# Mutations in a nanobody designed against tRNA 2-thiouridine synthesizing protein A

Target, tRNA 2-thiouridine synthesizing protein A from Rhodobacterales: MTAGAEIDARGLLCPLPVLRLRKALLSLSPGARAVLIATDPAAIIDVPHFCAEAGHRLLGMQDRPDGARAYTVQRGPDPSPDIQTDMTP

Starting nanobody, numbered sequentially along the chain: QVQLVESGGGLVQAGGSLRLSCAASGRTSSLTYMAWFRQAPGKEREFVAAVSKRGKPYYADSVKGRFTISRDNAKNTVFLQMNSLKPEDTAVYYCAALEILGGGDYPPYELYWGQGTQVTVSS

Modelled complex:
Amino acid sequence: MTAGAEIDARGLLCPLPVLRLRKALLSLSPGARAVLIATDPAAIIDVPHFCAEAGHRLLGMQDRPDGARAYTVQRGPDPSPDIQTDMTP
Amino acid sequence: QVQLVESGGGLVQAGGSLRLSCAASGRTSSLTYMAWFRQAPGKEREFVAAVSKRGKPYYADSVKGRFTISRDNAKNTVFLQMNSLKPEDTAVYYCAALEILGGGDYPPYELYWGQGTQVTVSS
């Protein structure tokens, strides 16, 4: 599988952590993984919400020793042909 | 399927208190987090508070010290005690719940939202 990404969003507040995650996922092939590191508690809900809306899979959330939480997300398949395809790498 | 029903909203004077409830029903066996968001007219939806299944609370900075989130796991109900209310707390408050579906190493997550309950704080 292609190399994954790690996004350091500690100290950032909604909407910035999810926007950074979205940008990183657009650069990845379907099936590749990204890890968002965030301190904003809104991300607990915002990341699953984004994944459901965008067709990505939330693989897990893990607390870190520094008080941040790591969100592991797998980039989903490209959208159907009736939807914009310019997001394909 | 999980359904969320909020209650407890209303009109209150600044400095007053309200207690919101959100009851989850249906297939609720693995609700990992329950949360409150709010949305004022013309603004983006904003995180208010969340609580884990183990009872660990999280708060937006704007509500720390004034709001308390809690949950009753036996009833799958989350509460938001809102004290020292300010006009800027006026919004529709939405309940959210995050469920883990099934087992295995990477189980799917599902997110559910309630219909919202209006909170209006007047001076």

All structures and binding changes described here were predicted by computer, and none was measured experimentally.

## Leu98 to Val and Tyr109 to Phe

Both mutations fell in the nanobody's CDR3, where Leu98 rested on Pro48 in a target helix and Tyr109 lay against Leu58 and Gly60 in a target strand. The candidate ranked far worse than its parent, the starting design. No reliable binding pose emerged, so the effects of shortening the leucine and removing the tyrosine hydroxyl could not be traced.

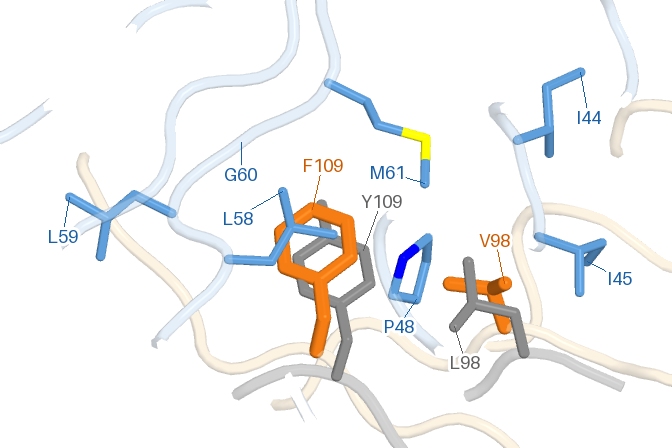
Leu98 to Val and Tyr109 to Phe near target Pro48, Leu58 and Gly60, with old side chains in gray, new ones in orange and target residues in blue. Each close-up shows one of several predicted models, with close polar atoms joined by dashes; only those that persist from model to model count as bonds in the text.

## Pro107 to Val and Leu111 to Phe

In CDR3, Pro107 only grazed target Leu58, while Leu111 contacted target Ile45 and His49. Together the mutations were predicted to diminish binding.

Val107 formed a hydrogen bond between its backbone and that of target Leu58, and it touched Leu59. Phe111 kept the leucine's partners, but framework Trp113 lost target Ile45. The larger ring may have crowded the helix, offsetting the gains along the strand.

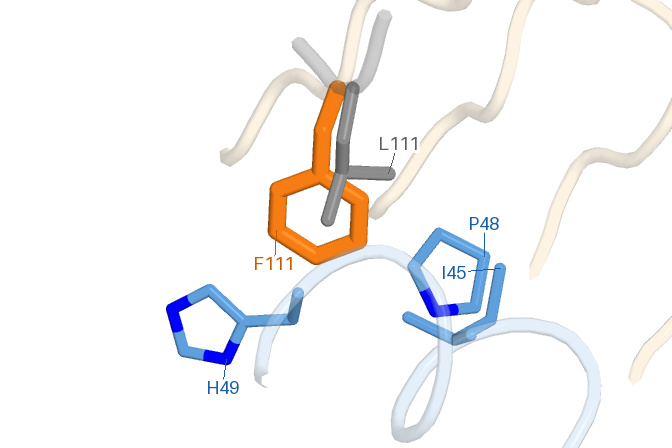
Leu111 to Phe beside target Ile45, Pro48 and His49.

## Tyr58 to Asp and Leu111 to Ile

Tyr58 of CDR2 covered target Pro41 and Ile44 and hydrogen-bonded to Arg69. Its replacement was paired with an isomeric swap at Leu111, which lay against target Ile45 and His49. This candidate was predicted to bind much more weakly. Its placement on the target was uncertain, and neither the lost ring nor the altered branching could be singled out.

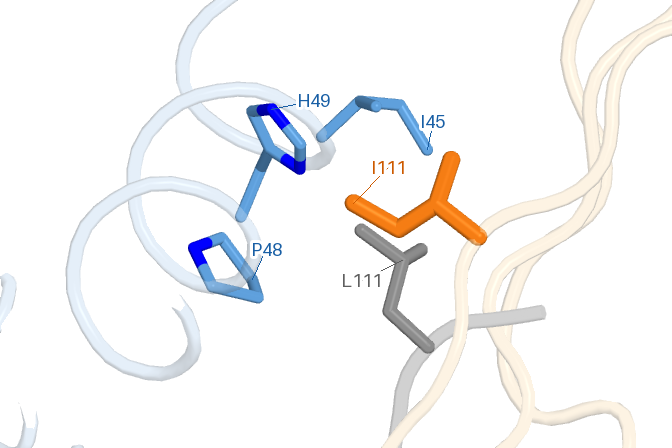
Leu111 to Ile with target Ile45, Pro48 and His49.

## Leu98 to Ala and Tyr109 to Phe

Leu98, the contact for target Pro48, was cut back to a methyl group, and Tyr109, over target Leu58 and Gly60, again lost its hydroxyl. The pair ranked far below the parent and gave no dependable complex. Lost hydrophobic contact at position 98 was a plausible cause, but the Phe109 shared with the first candidate could equally have been responsible.

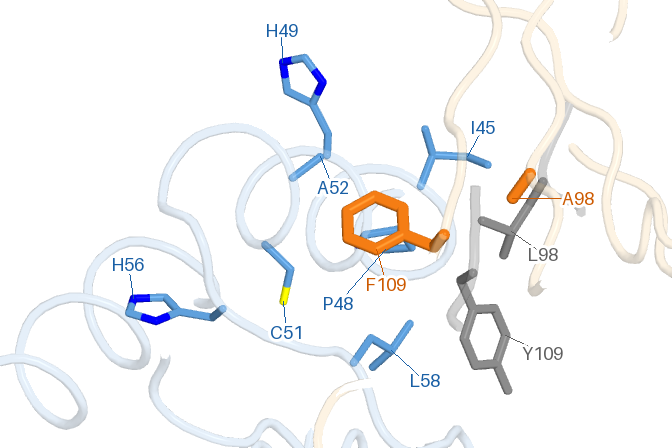
Leu98 to Ala and Tyr109 to Phe, superposed on the parent's pose, near target Ile45, Pro48, His49 and Leu58.

## Tyr106 to Val and Leu111 to Asn

Tyr106 of CDR3 hydrogen-bonded to target Arg33 and leaned on Leu59, while Leu111 met target Ile45 and His49. Replacing both was predicted to diminish binding sharply, and no pose could be trusted. Valine cannot make the tyrosine's side-chain hydrogen bond, and asparagine is a polar substitute at a largely nonpolar contact, so either may have contributed.

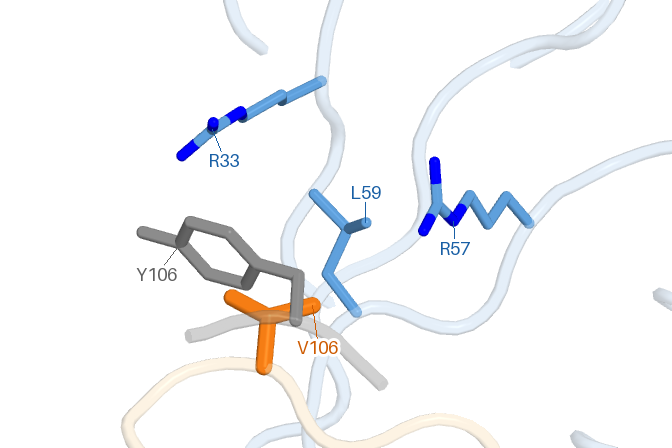
Tyr106 to Val near target Arg33, Arg57 and Leu59.

## Gly102 to Pro and Leu111 to Val

Gly102 of CDR3 had no persistent contact with the target, whereas Leu111 touched target Ile45 and His49. The candidate ranked far better and became the parent.

Val111 now sat against target Pro48, and Tyr109 gained a hydrogen bond to the backbone of target Met61. Pro102 made no lasting contact. The smaller valine may have let CDR3 settle differently against the helix, and proline may have stiffened the loop, but their contributions were not separated.

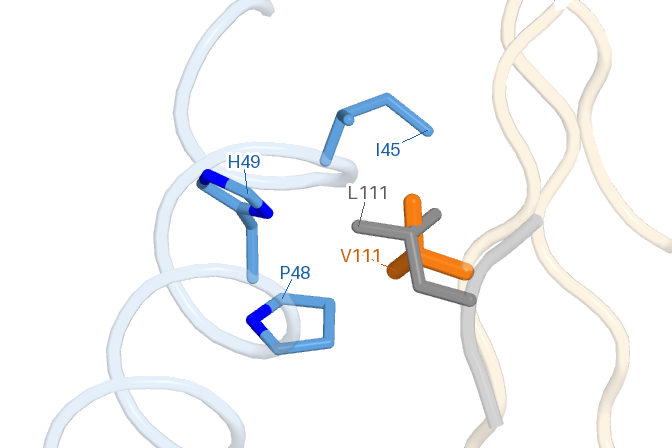
Leu111 to Val beside target Ile45, Pro48 and His49.

## Tyr33 to Arg and Pro107 to Trp

In the new parent, Tyr33 of CDR1 contacted target Ile44 and hydrogen-bonded to Arg69, and Pro107 brushed target Leu58 and Leu59. Much weaker binding was predicted for this candidate, which had no well-defined pose. Arg33 of the nanobody would have brought a positive charge near target Arg69, and tryptophan may have disturbed a loop shape set by proline.

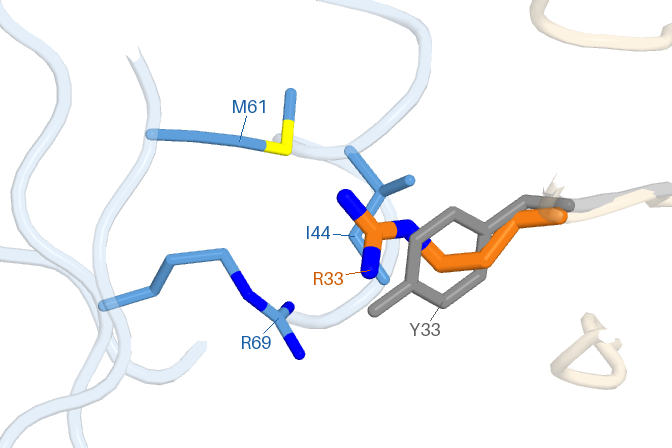
Tyr33 to Arg, superposed on the parent's pose, with target Ile44, Met61 and Arg69.

## Tyr58 to Asp and Pro108 to Glu

By this stage, nanobody Tyr58 contacted only target Pro41, and Pro108 of CDR3 had no stable partner. The mutations were predicted to boost binding, and both were carried forward.

Asp58 preserved the Pro41 contact, and Glu108 remained without a partner. Elsewhere, framework Phe37 reached target Ala42, Tyr106 reached Arg57 and Val111 reached His49, while nanobody Ala35 lost Ile45. Added negative charge may have suited this arginine-bearing surface, although neither new residue formed a salt bridge. Asp58 had earlier appeared in a much poorer candidate, so its effect probably depended on the accompanying residues.

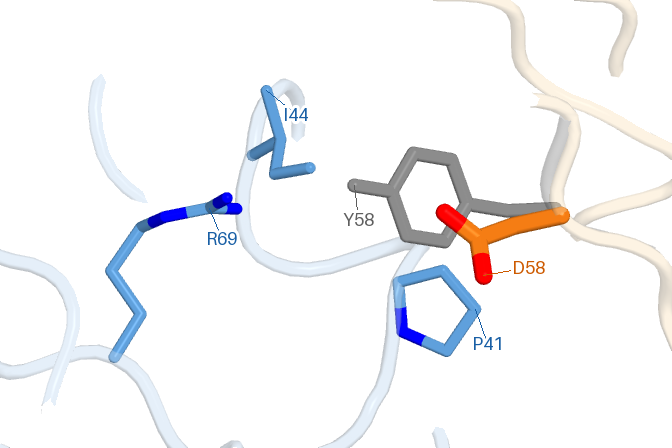
Tyr58 to Asp near target Pro41, Ile44 and Arg69.

## Tyr33 to Arg and Tyr109 to Arg

Tyr33 engaged target Ile44 and Arg69. Tyr109 spanned target Leu58, Gly60 and Met61 and hydrogen-bonded to the Met61 backbone. With arginine at both positions, the design ranked far worse.

The nanobody adopted a different pose, in which its Arg33 touched and hydrogen-bonded to target His49, and Arg109 contacted target Cys14 and formed a salt bridge with Asp46. These polar contacts apparently did not make up for the original fit of the rings.

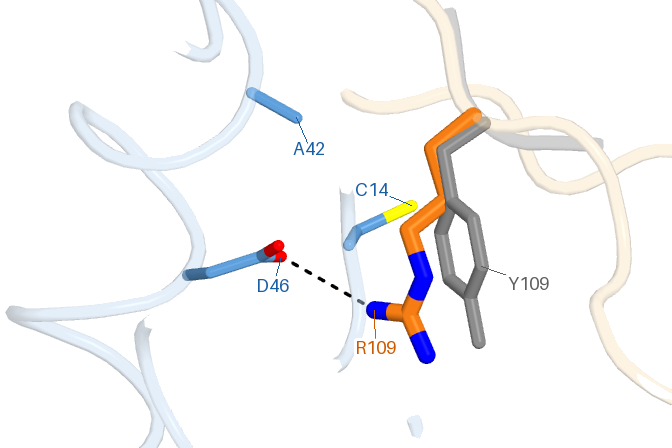
Tyr109 to Arg, with the parent superposed on the candidate's pose, near target Cys14, Ala42 and Asp46.

## Tyr33 to Val and Pro107 to Asp

This candidate replaced Tyr33, the partner of target Ile44 and Arg69, and Pro107, which skimmed target Leu58 and Leu59. It was predicted to bind far more weakly.

Val33 retained Ile44 but could not hydrogen-bond to Arg69. Asp107 lay against target Arg57 and formed a salt bridge with it. That ion pair may have been worth less than the ring at position 33 or the backbone restraint of proline.

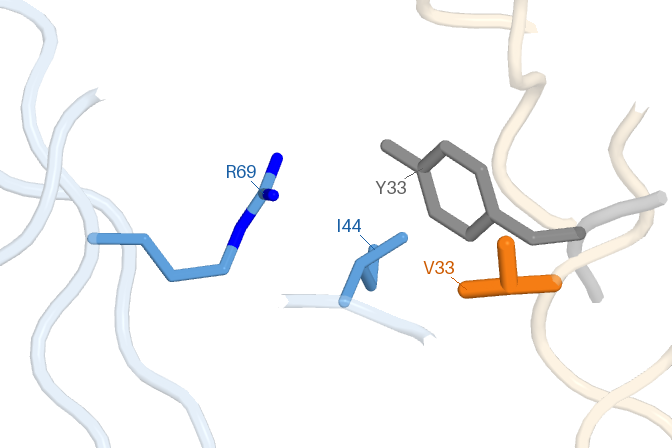
Tyr33 to Val with target Ile44 and Arg69.

## Leu98 to Trp and Tyr106 to Phe

Leu98 bridged target Pro48 and Met61, while Tyr106 hydrogen-bonded to target Arg33 and lay over Arg57 and Leu59. A large drop in binding was predicted, and the complex could not be modelled with confidence. Tryptophan may have been too bulky for the space between helix and strand, and phenylalanine lacked the hydroxyl for the hydrogen bond.

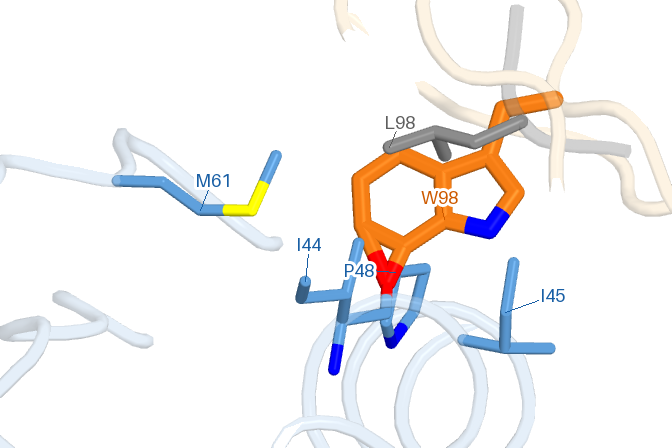
Leu98 to Trp among target Ile44, Ile45, Pro48 and Met61.

## Asp58 to Phe and Tyr109 to Val

Asp58 touched target Pro41, and Tyr109 covered the target strand at Leu58, Gly60 and Met61. The candidate ranked worse than the parent.

Phe58 added a contact with target Ile44, but Val109 kept only target Leu58 and lost the hydrogen bond to Met61. Phe37 and Val111 also lost target Ala42 and His49, respectively, while Ala35 regained Ile45 and Pro107 met Leu59. Reduced coverage of the strand probably outweighed the gains.

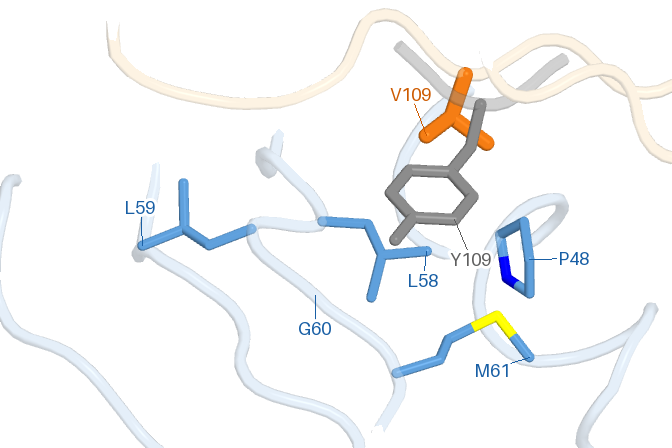
Tyr109 to Val near target Pro48, Leu58, Gly60 and Met61.

## Pro107 to Leu and Tyr109 to Leu

Both residues faced the same target strand, Pro107 lightly at Leu58 and Leu59, and Tyr109 more extensively from Leu58 to Met61. The double mutation was predicted to diminish binding greatly and yielded no credible pose. Hydrophobic side chains alone seemed unable to stand in for the rigid proline and the hydrogen-bonding tyrosine.

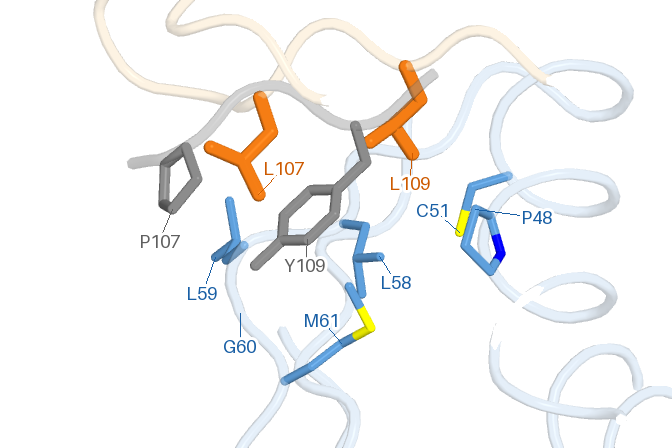
Pro107 to Leu and Tyr109 to Leu along target Leu58, Leu59, Gly60 and Met61.

## Tyr33 to His and Glu110 to Ser

Tyr33 contacted target Ile44 and hydrogen-bonded to Arg69, whereas Glu110 of CDR3 had no consistent target contact. This candidate was predicted to bind more tightly and replaced the parent.

His33 kept Ile44 without the Arg69 hydrogen bond, which was therefore dispensable in this setting. Leu98 now also reached target Ile44, perhaps because the smaller ring left it room. Ser110 stayed clear of the target, although an indirect effect on the loop could not be excluded.

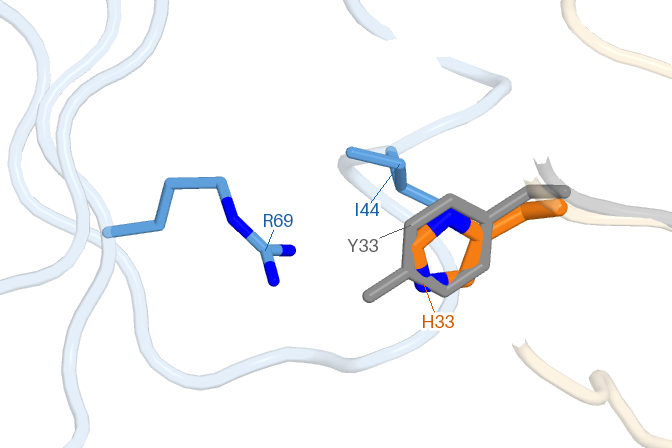
Tyr33 to His beside target Ile44 and Arg69.

## Tyr106 to Gln and Tyr109 to Ser

These tyrosines held the target's strands, Tyr106 at Arg33, Arg57 and Leu59, and Tyr109 at Leu58, Gly60 and Met61. Exchanging them for smaller polar residues gave a design that ranked worse.

Gln106 retained only target Arg57, and Ser109 made glancing contact with target Pro48 and Leu58. Both tyrosine hydrogen bonds disappeared, Leu98 lost target Ile44 and Met61, and nanobody Lys56 came near the like-charged target Arg69. A new hydrogen bond from the Pro107 backbone to target Arg57 apparently did not compensate.

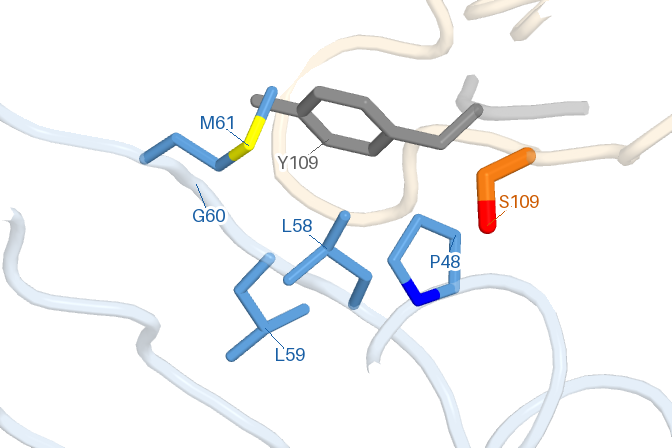
Tyr109 to Ser near target Pro48, Leu58, Gly60 and Met61.

## His33 to Tyr and Tyr106 to Pro

His33, against target Ile44, reverted to tyrosine, and proline replaced Tyr106, the partner of target Arg33, Arg57 and Leu59. Weaker binding was predicted.

Tyr33 restored the hydrogen bond to target Arg69, but Leu98 lost Ile44, consistent with competition for space there. Pro106 kept target Arg57 and Leu59 while giving up the hydrogen bond to target Arg33. Either loss could have accounted for the decline.

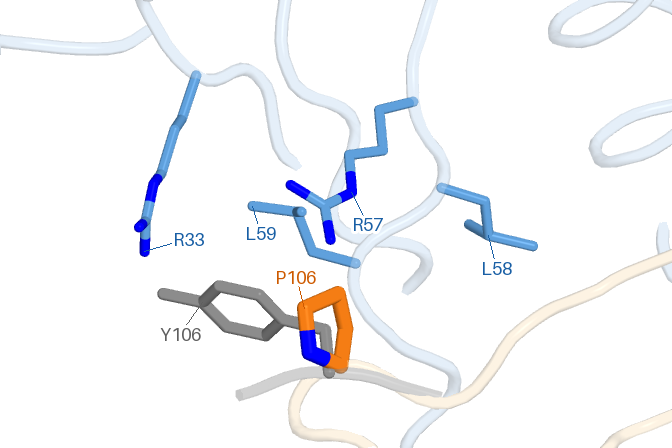
Tyr106 to Pro with target Arg33, Arg57, Leu58 and Leu59.

## Ala96 to Ser and Tyr109 to Leu

Ala96, at the base of CDR3, rested on target Ile45, and Tyr109 lay across target Leu58, Gly60 and Met61. The candidate ranked far worse.

Ser96 scarcely reached Ile45. Leu109 contacted target Pro48 and Leu58 but neither Gly60 nor Met61, and Leu98 also lost Met61. A polar group beside the isoleucine and a looser hold on the strand were both likely costs.

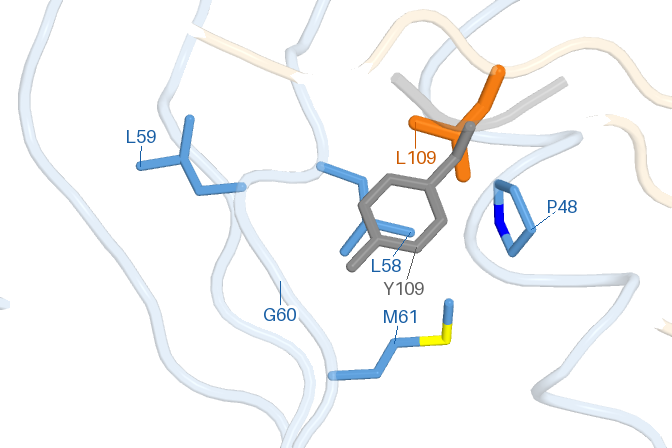
Tyr109 to Leu near target Pro48, Leu58, Gly60 and Met61.

## Tyr106 to Leu and Val111 to Met

Tyr106 engaged target Arg33, Arg57 and Leu59, and Val111 sat against target Pro48 and His49. These mutations were predicted to diminish binding substantially.

Leu106 kept only target Leu59, losing both arginines, and Met111 traded target His49 for Ile45 while retaining Pro48. The missing tyrosine contacts and the longer side chain against the helix may both have contributed.

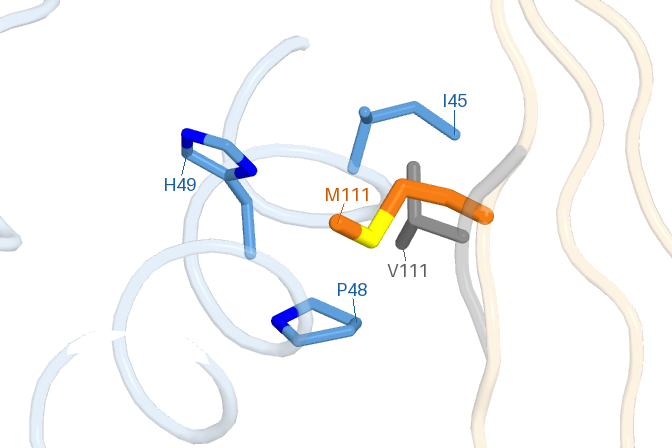
Val111 to Met beside target Ile45, Pro48 and His49.

## The resulting design and the target's preferences

The best design was the candidate that introduced His33 and Ser110: QVQLVESGGGLVQAGGSLRLSCAASGRTSSLTHMAWFRQAPGKEREFVAAVSKRGKPDYADSVKGRFTISRDNAKNTVFLQMNSLKPEDTAVYYCAALEILPGGDYPEYSVYWGQGTQVTVSS

It ranked far better than the starting nanobody and had a confidently predicted interface. It carried Tyr33 to His, Tyr58 to Asp, Gly102 to Pro, Pro108 to Glu, Glu110 to Ser and Leu111 to Val.

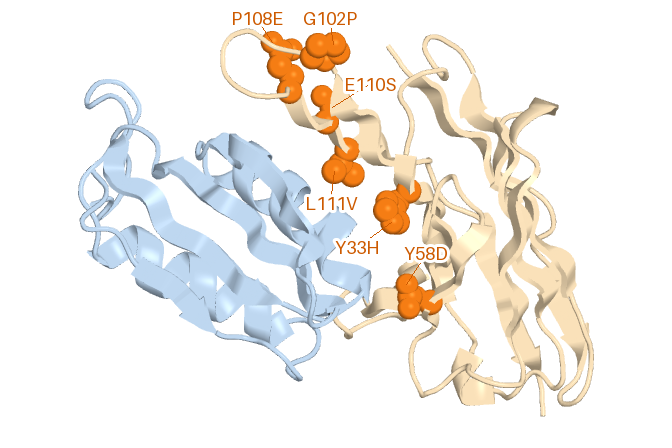
The final complex, with the target in pale blue, the nanobody in pale orange and side chains that differ from the start as orange spheres.

Because mutations came in pairs, the preferences at individual positions remained inferences. On the target's helical surface, the predictions favored closely fitting, mostly nonpolar side chains. Nanobody Phe47 covered target Pro41 and Ala42, while Phe37, Ala96 and Trp113 surrounded Ile45. Leu98 linked target Ile44 and Pro48 to Met61, and candidates with smaller or larger residues there ranked far worse. Compact valine was favored at position 111, against target Pro48 and His49, as was a small ring at position 33, against Ile44. Aspartate sufficed at position 58, beside target Pro41. Polar support came from a salt bridge between framework Arg45 and target Asp46 and a hydrogen bond between Trp113 and target His49.

Along the target's strands, the predictions favored tyrosine at nanobody positions 106 and 109, combining broad contact with hydrogen bonds to target Arg33 and the Met61 backbone. Every candidate that replaced either tyrosine, or Pro107 between them, ranked below its parent. CDR3 positions 102, 108 and 110, which had no lasting target contact, accepted change. The predictions argued against arginine at position 33, long, bulky or polar residues at 111, serine at 96, and giving up the tyrosines or Pro107 for a new salt bridge or hydrogen bond.